# Recognizing a mixed surface on a uracil-DNA glycosylase-like protein

A surface that mixes charged side chains, nonpolar patches and exposed backbone poses a problem of matching: a partner must cover it while compensating the polar groups that it takes away from water. Here that surface belongs to a uracil-DNA glycosylase-like domain-containing protein from Pseudomonadota, and the partner is a 73-residue helical minibinder.

Target sequence: MLEEGFPCSANPDAKVLILGSMPGRKSLDEQQYYAHPRNAFWPIMASLFEFSADIDYEKRLGMLRSNGIALWDVARQCIRPGSLDAAIRLPSVITNDFTAFFDTHPQIRAVCFNGRKAADLYQRRVIPELALNQTQLPLYPLPSTSPTHAAISFDSKLAQWRTILDIL

Starting binder sequence: QGFTEEELANMGNLTKNYLNRLLDVDFKEIAAMSPEERKIAFAAMKEQAERRTEKFAAFMAEQFRLHEERLRQ

Backbone model:
């Protein structure tokens, strides 16, 4: 019932923060970001940063960090029946501390959101808490990589996610 | 601890509006939760409110410091 998200994966010199809302069921079970075999996240990252999506998970995280990517989620914990974003009980949400994160990662240039729920949650629950200069970061909502988001093709998602390369 | 359904029903509109603005909380959603979920939700609201209180105090301290610097100029 009560679920807890993952620690951030970031080097101190990170340039772009990528946020989901909360890890999915498979990701929580495996304790790995975007672990569902049909999630497009790792294939997209592999294409953008030219590595094989089949390499070991820790090496995939290393590829993101070395390319200036910080990876995290908006919610630190929440009640979420069935581990579905639509089922998040908003009163139960504790967000991660983004004020502290931006203070220790001053080279972040933008925040990119994996899906609308992440962007909505950040706007509603994080922005009001941020320091004024931290609210100035550009925000880029991107199409969800979730396998349930079938309205947009892989190639179309990849094209939109390529925005990250322009920011780095 | 968390609020019961009876406690929520007796809460004044002003108090509910204040908590809504501070924590972006819909108290109708809380009332619909099970007792165990409500306990968890109120613990989360308490932690979130405590964090924001700490950040507010730090913000105010910095505003007072900046004000004093302006007066010295």
């Amino acid at each position: 019932m009560l679920e807890e998200g993952f620690p951030c994966s970031a080097n101190p010199d990170a340039k772009v923060l990528i946020l989901g809302s909360m890890p999915g069921r498979k990701s929580l079970d495996e304790q790995q970001y975007y672990a569902h075999p049909r999630n497009a996240f790792w294939p997209i990252m592999a294409s953008l940063f030219e590595f094989s999506a089949d390499i070991d998970y820790e090496k995939r995280l290393g590829m993101l960090r070395s390319n200036g990517i910080a990876l995290w989620d908006v919610a630190r914990q929440c009640i979420r029946p069935g581990s579905l974003d639509a089922a998040i009980r908003l009163p139960s949400v504790i967000t991660n501390d983004f004020t502290a994160f931006f203070d220790t990662h001053p080279q972040i240039r933008a925040v990119c959101f994996n899906g609308r729920k992440a962007a909505d949650l950040y706007q509603r629950r994080v922005i009001p808490e941020l320091a004024l200069n931290q609210t100035q970061l550009p925000l880029y909502p991107l199409p969800s990589t979730s396998p349930t988001h079938a309205a947009i093709s892989f190639d179309s998602k990849l094209a939109q996610w390529r925005t990250i390369l322009d920011i780095l | 601890q968390g609020f019961t359904e009876e406690e929520l029903a007796n809460m004044g509109n002003l108090t509910k509006n204040y908590l809504n603005r501070l924590l972006d909380v819909d108290f109708k959603e809380i009332a619909a939760m099970s007792p165990e979920e409500r306990k968890i939700a109120f613990a989360a609201m308490k932690e979130q409110a405590e964090r924001r209180t700490e950040k507010f105090a730090a913000f105010m301290a910095e505003q007072f410091r900046l004000h004093e610097e302006r007066l010295r100029q």

All structures and changes in binding are computed, and none is confirmed by measurement. Each candidate is made from the running best, initially the starting binder. Residues are the binder's unless assigned to the target.

## A44W

For A44W, predicted binding is greatly weakened relative to the running best. Ala44, in helix 3, rests against target Ser92 and Ile94. The candidate yields no reliable bound structure, but the indole is probably too large for this space.

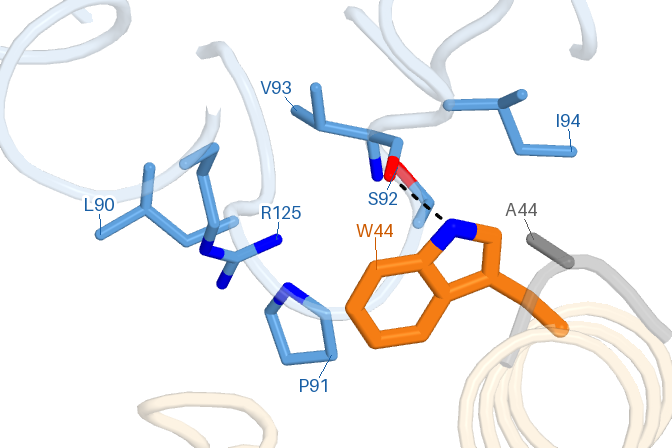
A44W near target Ser92 and Ile94, with the old side chain gray, the new one orange and target residues blue. Only one of the repeated predictions is pictured each time, with dashes for its possible hydrogen bonds; the description keeps to bonds found in a majority of the models.

## D24L/K55E

Computational scoring places D24L/K55E below the running best. Loop residue Asp24 ordinarily pairs with target Arg124, and Lys55 of helix 3 with target Asp97. The new geometry is uncertain, but leucine cannot form a salt bridge and glutamate would face a like charge.

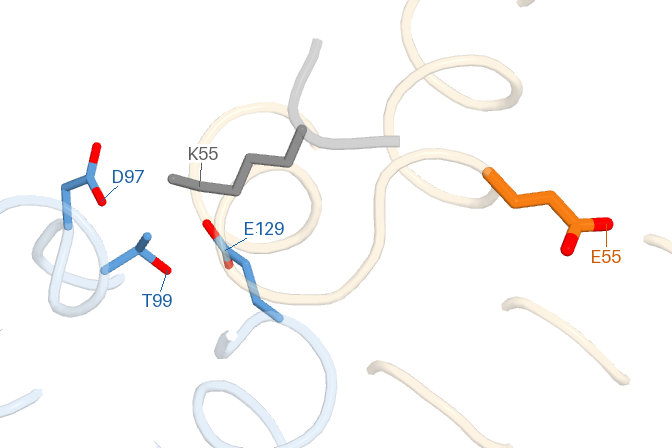
K55E, overlaid on the earlier design's pose, near target Asp97, Thr99 and Glu129.

## D26V/E37V

Introduced into the running best, D26V/E37V produces a predicted loss in binding. Loop residue Asp26 has no lasting target contact, whereas Glu37 of helix 3 meets target Ile79 and pairs with target Arg89. Losing that pair may matter, although no dependable complex is available to show it.

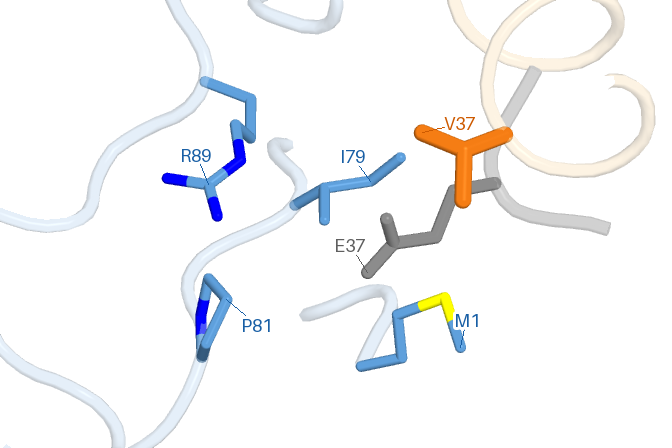
E37V near target Ile79 and Arg89.

## E47V/R51I

In the presence of E47V/R51I, modelled binding appears diminished. On helix 3, Glu47 pairs with target Arg76, while Arg51 hydrogen-bonds to target Thr95 and pairs with target Glu129. The candidate's placement is unresolved, but neither hydrocarbon side chain could keep those bonds.

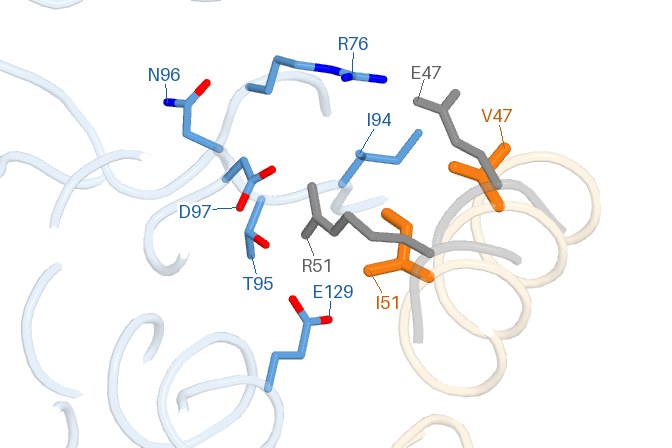
E47V/R51I near target Arg76, Thr95 and Glu129.

## E37P/R51I

For E37P/R51I, the prediction is much weaker binding than the running best. The swaps remove the partners of target Arg89 and Glu129, and no trustworthy complex emerges. Proline, lacking a backbone amide hydrogen, may also disturb helix 3.

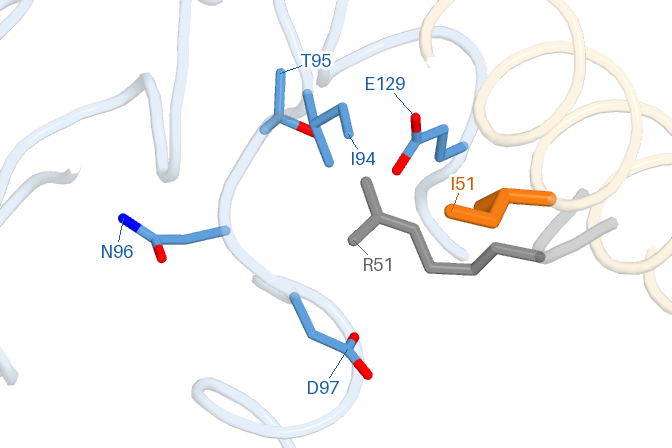
R51I near target Thr95 and Glu129.

## E29F/E47D

Computed ranking puts E29F/E47D far below the running best. Glu29, in helix 2, hydrogen-bonds to the backbone of target Leu90, which a phenyl ring cannot do. The shorter Asp47 may struggle to reach target Arg76, though the bound arrangement is uncertain.

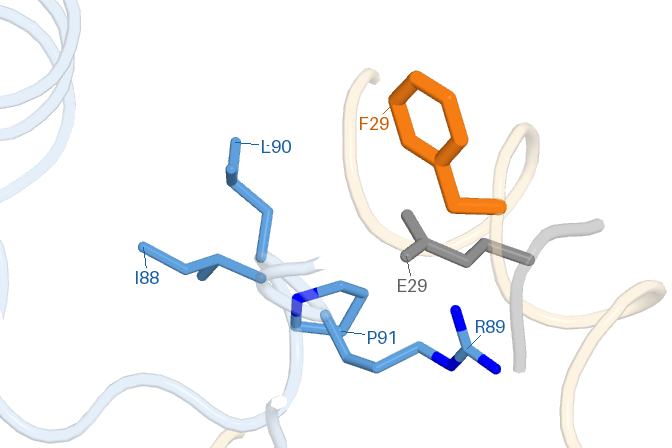
E29F near target Arg89, Leu90 and Pro91.

## L23I/R52Y

Introducing L23I/R52Y produces a large predicted gain in binding, and this candidate becomes the running best. Arg52, in helix 3, pairs with target Glu129 but lies close to the positive target Arg125. Tyr52 gives up the salt bridge while keeping both the packing on target Glu129 and a hydrogen bond to the backbone of target Arg125. Relief of repulsion is a plausible benefit.

In helix 1, Ile23 makes no persistent target contact, while Asn10 and Leu14 now reach target Leu132. Neither swap is tested alone, so the credit cannot be divided.

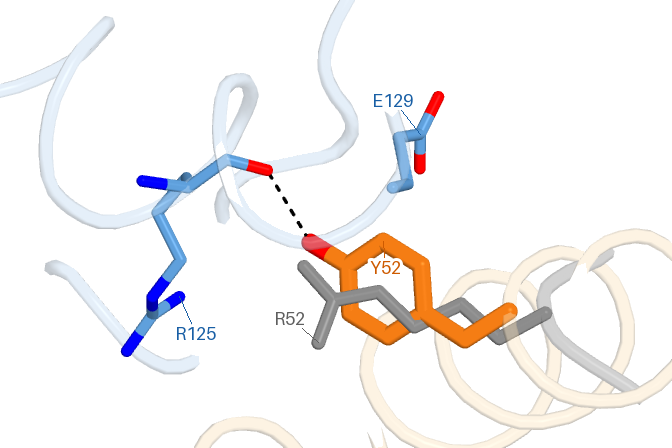
R52Y near target Arg125 and Glu129.

## R21E/D24Y

With R21E/D24Y, predicted binding appears sharply diminished. Glu21, in helix 1, removes a like-charge encounter but largely loses the arginine's packing against target Arg125 and Pro128. Tyr24 trades salt bridges with target Arg124 and Arg125 for a hydrogen bond to the former. These losses presumably outweigh any electrostatic relief.

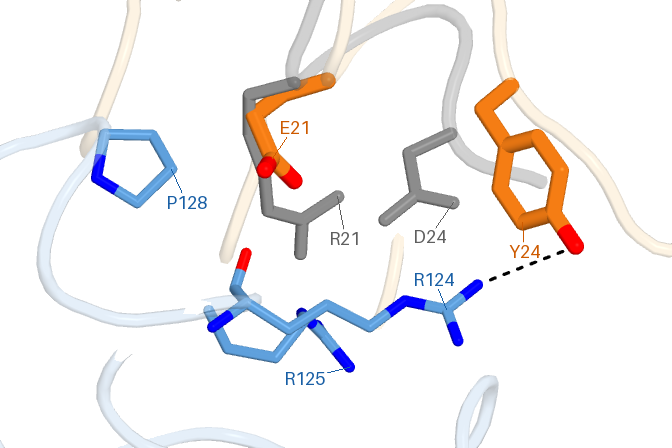
R21E/D24Y near target Arg124, Arg125 and Pro128.

## M33E/F59D

For M33E/F59D, computed binding is greatly weakened relative to the running best. Loop residue Met33 covers target Arg89 and Pro91, and Phe59 of helix 3 covers target Thr99, Leu130 and Ala131. No convincing complex results, perhaps because carboxylates are costly to dehydrate against such patches.

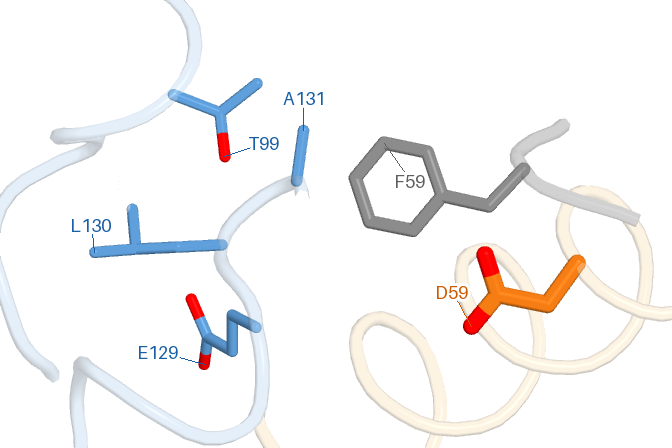
F59D near target Thr99, Leu130 and Ala131.

## E29K/M33E

Scoring predicts that E29K/M33E falls far below the running best. Both original side chains lie against target Pro91, and the new contacts cannot be reliably assigned. This second poor result with Glu33 suggests a preference for a nonpolar residue there, but the charge reversal at position 29 could also be responsible.

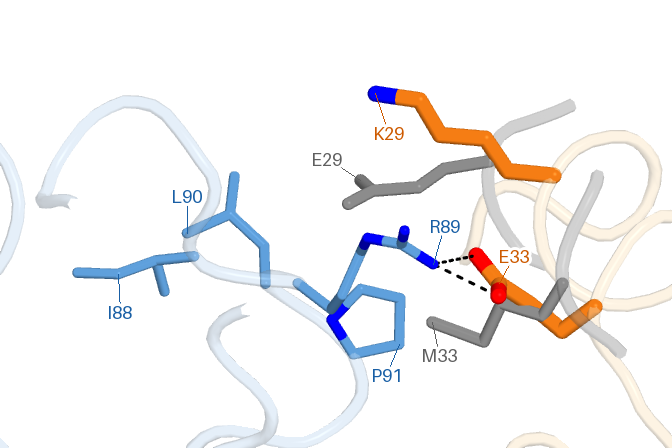
E29K/M33E near target Arg89 and Pro91.

## N10W/E47Q

Added to the running best, N10W/E47Q produces a large predicted loss in binding. Trp10 still meets target Leu132, but Leu14 no longer does. Gln47 stays against target Ile94 yet forfeits the salt bridge to target Arg76, suggesting that similar shape may not substitute for charge.

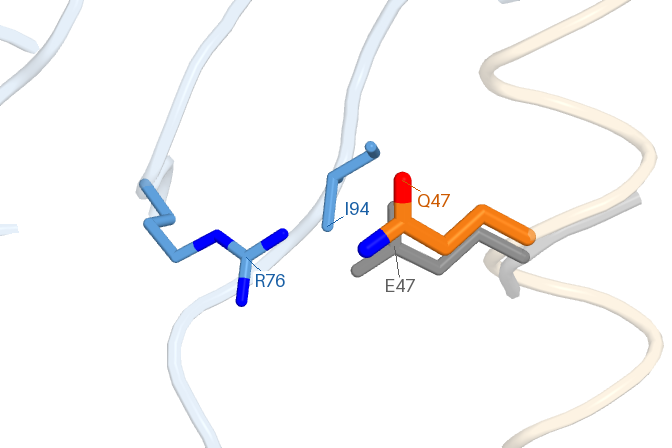
E47Q near target Arg76 and Ile94.

## N10Q/Q48R

In the presence of N10Q/Q48R, modelled binding appears much diminished. Gln48, in helix 3, touches target Ile94 and bonds to the backbone of target Thr95. Arg48 instead bonds to the backbone of target Pro91 and Val93, bringing a probably unfavorable charge beside target Arg125. Gln10 keeps contact with target Leu132, while Leu14 again loses it.

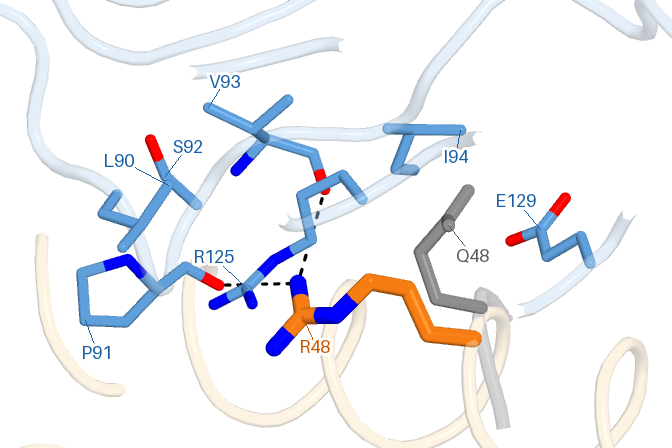
Q48R near target Pro91, Val93 and Arg125.

## R21G/I30L

For R21G/I30L, predicted binding is improved relative to the running best, and both swaps are carried forward. Gly21 only grazes target Pro128, but removes a positive charge near target Arg125. Leu30, in helix 2, preserves the contact with target Pro91, and Gln48 and Arg51 gain hydrogen bonds to target Thr95 and Asn96, respectively. Less repulsion may help, though removing Arg21 does not suffice in R21E/D24Y.

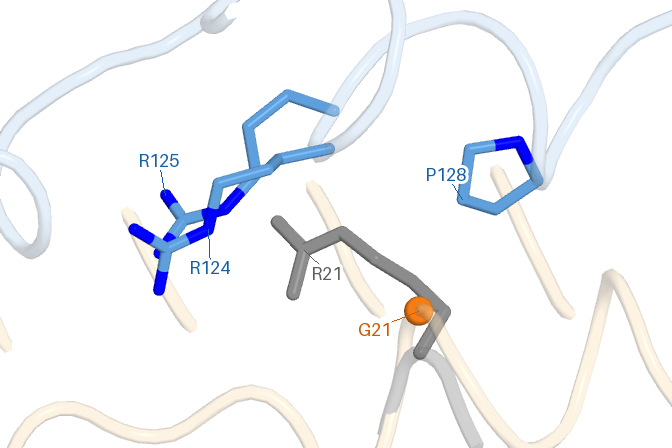
R21G near target Arg125 and Pro128.

## N17F/R51Y

Computational scoring places N17F/R51Y far below the running best. Asn17, in helix 1, rests on target Pro128, while Arg51 links target Thr95, Asn96 and Glu129. The candidate has no well-defined bound position, but tyrosine is unlikely to reproduce the guanidinium group's network.

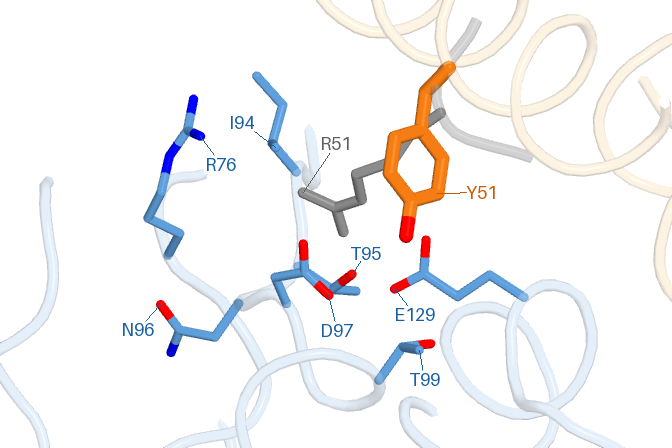
R51Y, overlaid on the earlier design's pose, near target Thr95, Asn96 and Glu129.

## A44L

Introduced into the running best, A44L produces a loss in predicted binding. Leucine touches target Ser92 and Ile94 just as alanine does, so the contacts alone do not explain the result. Taken with the tryptophan candidate, it suggests limited room.

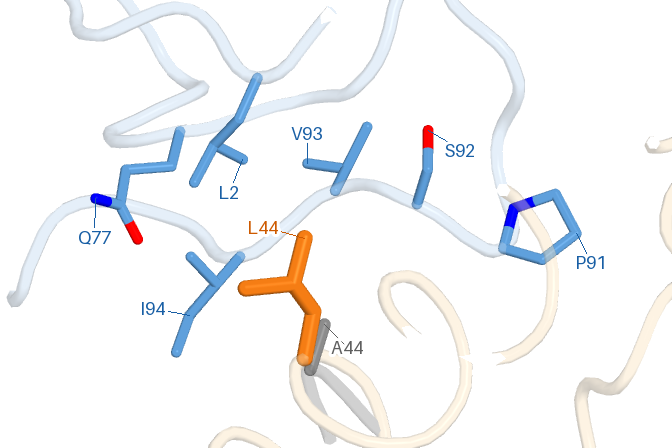
A44L near target Ser92 and Ile94.

## N17I/E29M

With N17I/E29M, computed binding appears strongly diminished. Ile17 keeps target Pro128 and adds target Ile127, while Met29 retains the glutamate's contacts with target Arg89 and Pro91. Elsewhere, Met33 loses target Pro91 and Tyr52 loses target Pro128. These modest shifts do not clearly account for so large a decline.

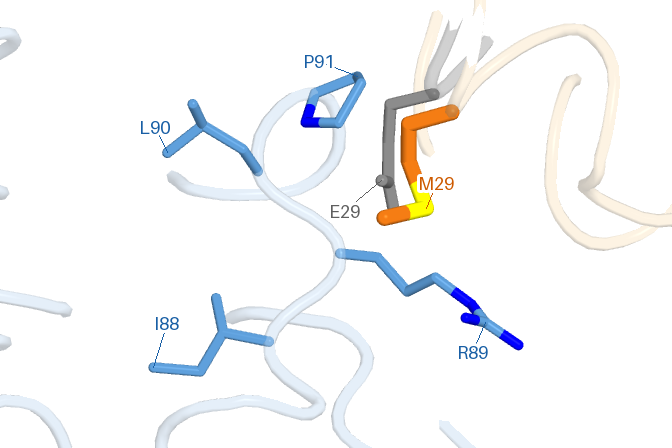
E29M near target Arg89 and Pro91.

## F59S

For F59S, the prediction is improved binding, and the swap joins the running best. Phe59 lies against target Glu129, Leu130 and Ala131, whereas serine only brushes the last two. Lys55 also loses a salt bridge to target Glu129. The contacts do not explain the gain, although a smaller side chain might let helix 3 settle more comfortably.

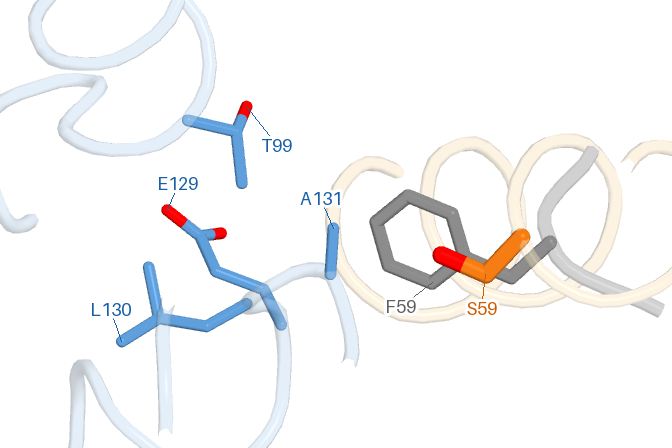
F59S near target Glu129, Leu130 and Ala131.

## What the target asks of a binder

The best design overall carries R21G/L23I/I30L/R52Y/F59S and is predicted to bind far better than the starting binder.

Final sequence: QGFTEEELANMGNLTKNYLNGLIDVDFKELAAMSPEERKIAFAAMKEQAERYTEKFAASMAEQFRLHEERLRQ

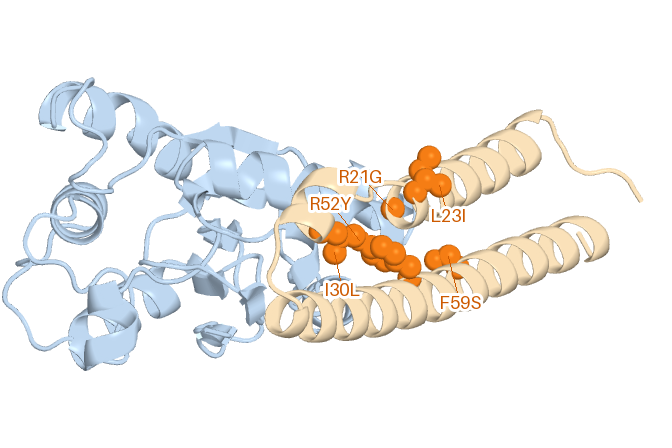
The final complex, with the target pale blue, the binder pale orange and side chains that differ from the start as orange spheres.

The predictions favor a polar core on helix 3: acidic Glu47 for target Arg76, neutral Gln48 for target Thr95, basic Arg51 for target Thr95, Asn96 and Glu129, and Lys55 for target Asp97. Near target Arg124 and Arg125, they favor acidic Asp24 alongside uncharged Tyr52 and Gly21.

Around this core, the preferred design places Glu29 and the nonpolar Leu30, Met33, Ala41 and Met45 against target Pro91. Glu37 and Ile40 meet target Ile79, Asn17 meets target Pro128, and Asn10 and Leu14 meet target Leu132.

Single swaps support small side chains at two positions, alanine at 44 and serine at 59. The other preferences rest on paired swaps or modelled contacts and are less certain. On that evidence, the predictions favor avoiding bulk at position 44, proline within helix 3, new carboxylates against nonpolar patches, added positive charge near target Arg125, and the loss of charge at positions 24, 47 and 51.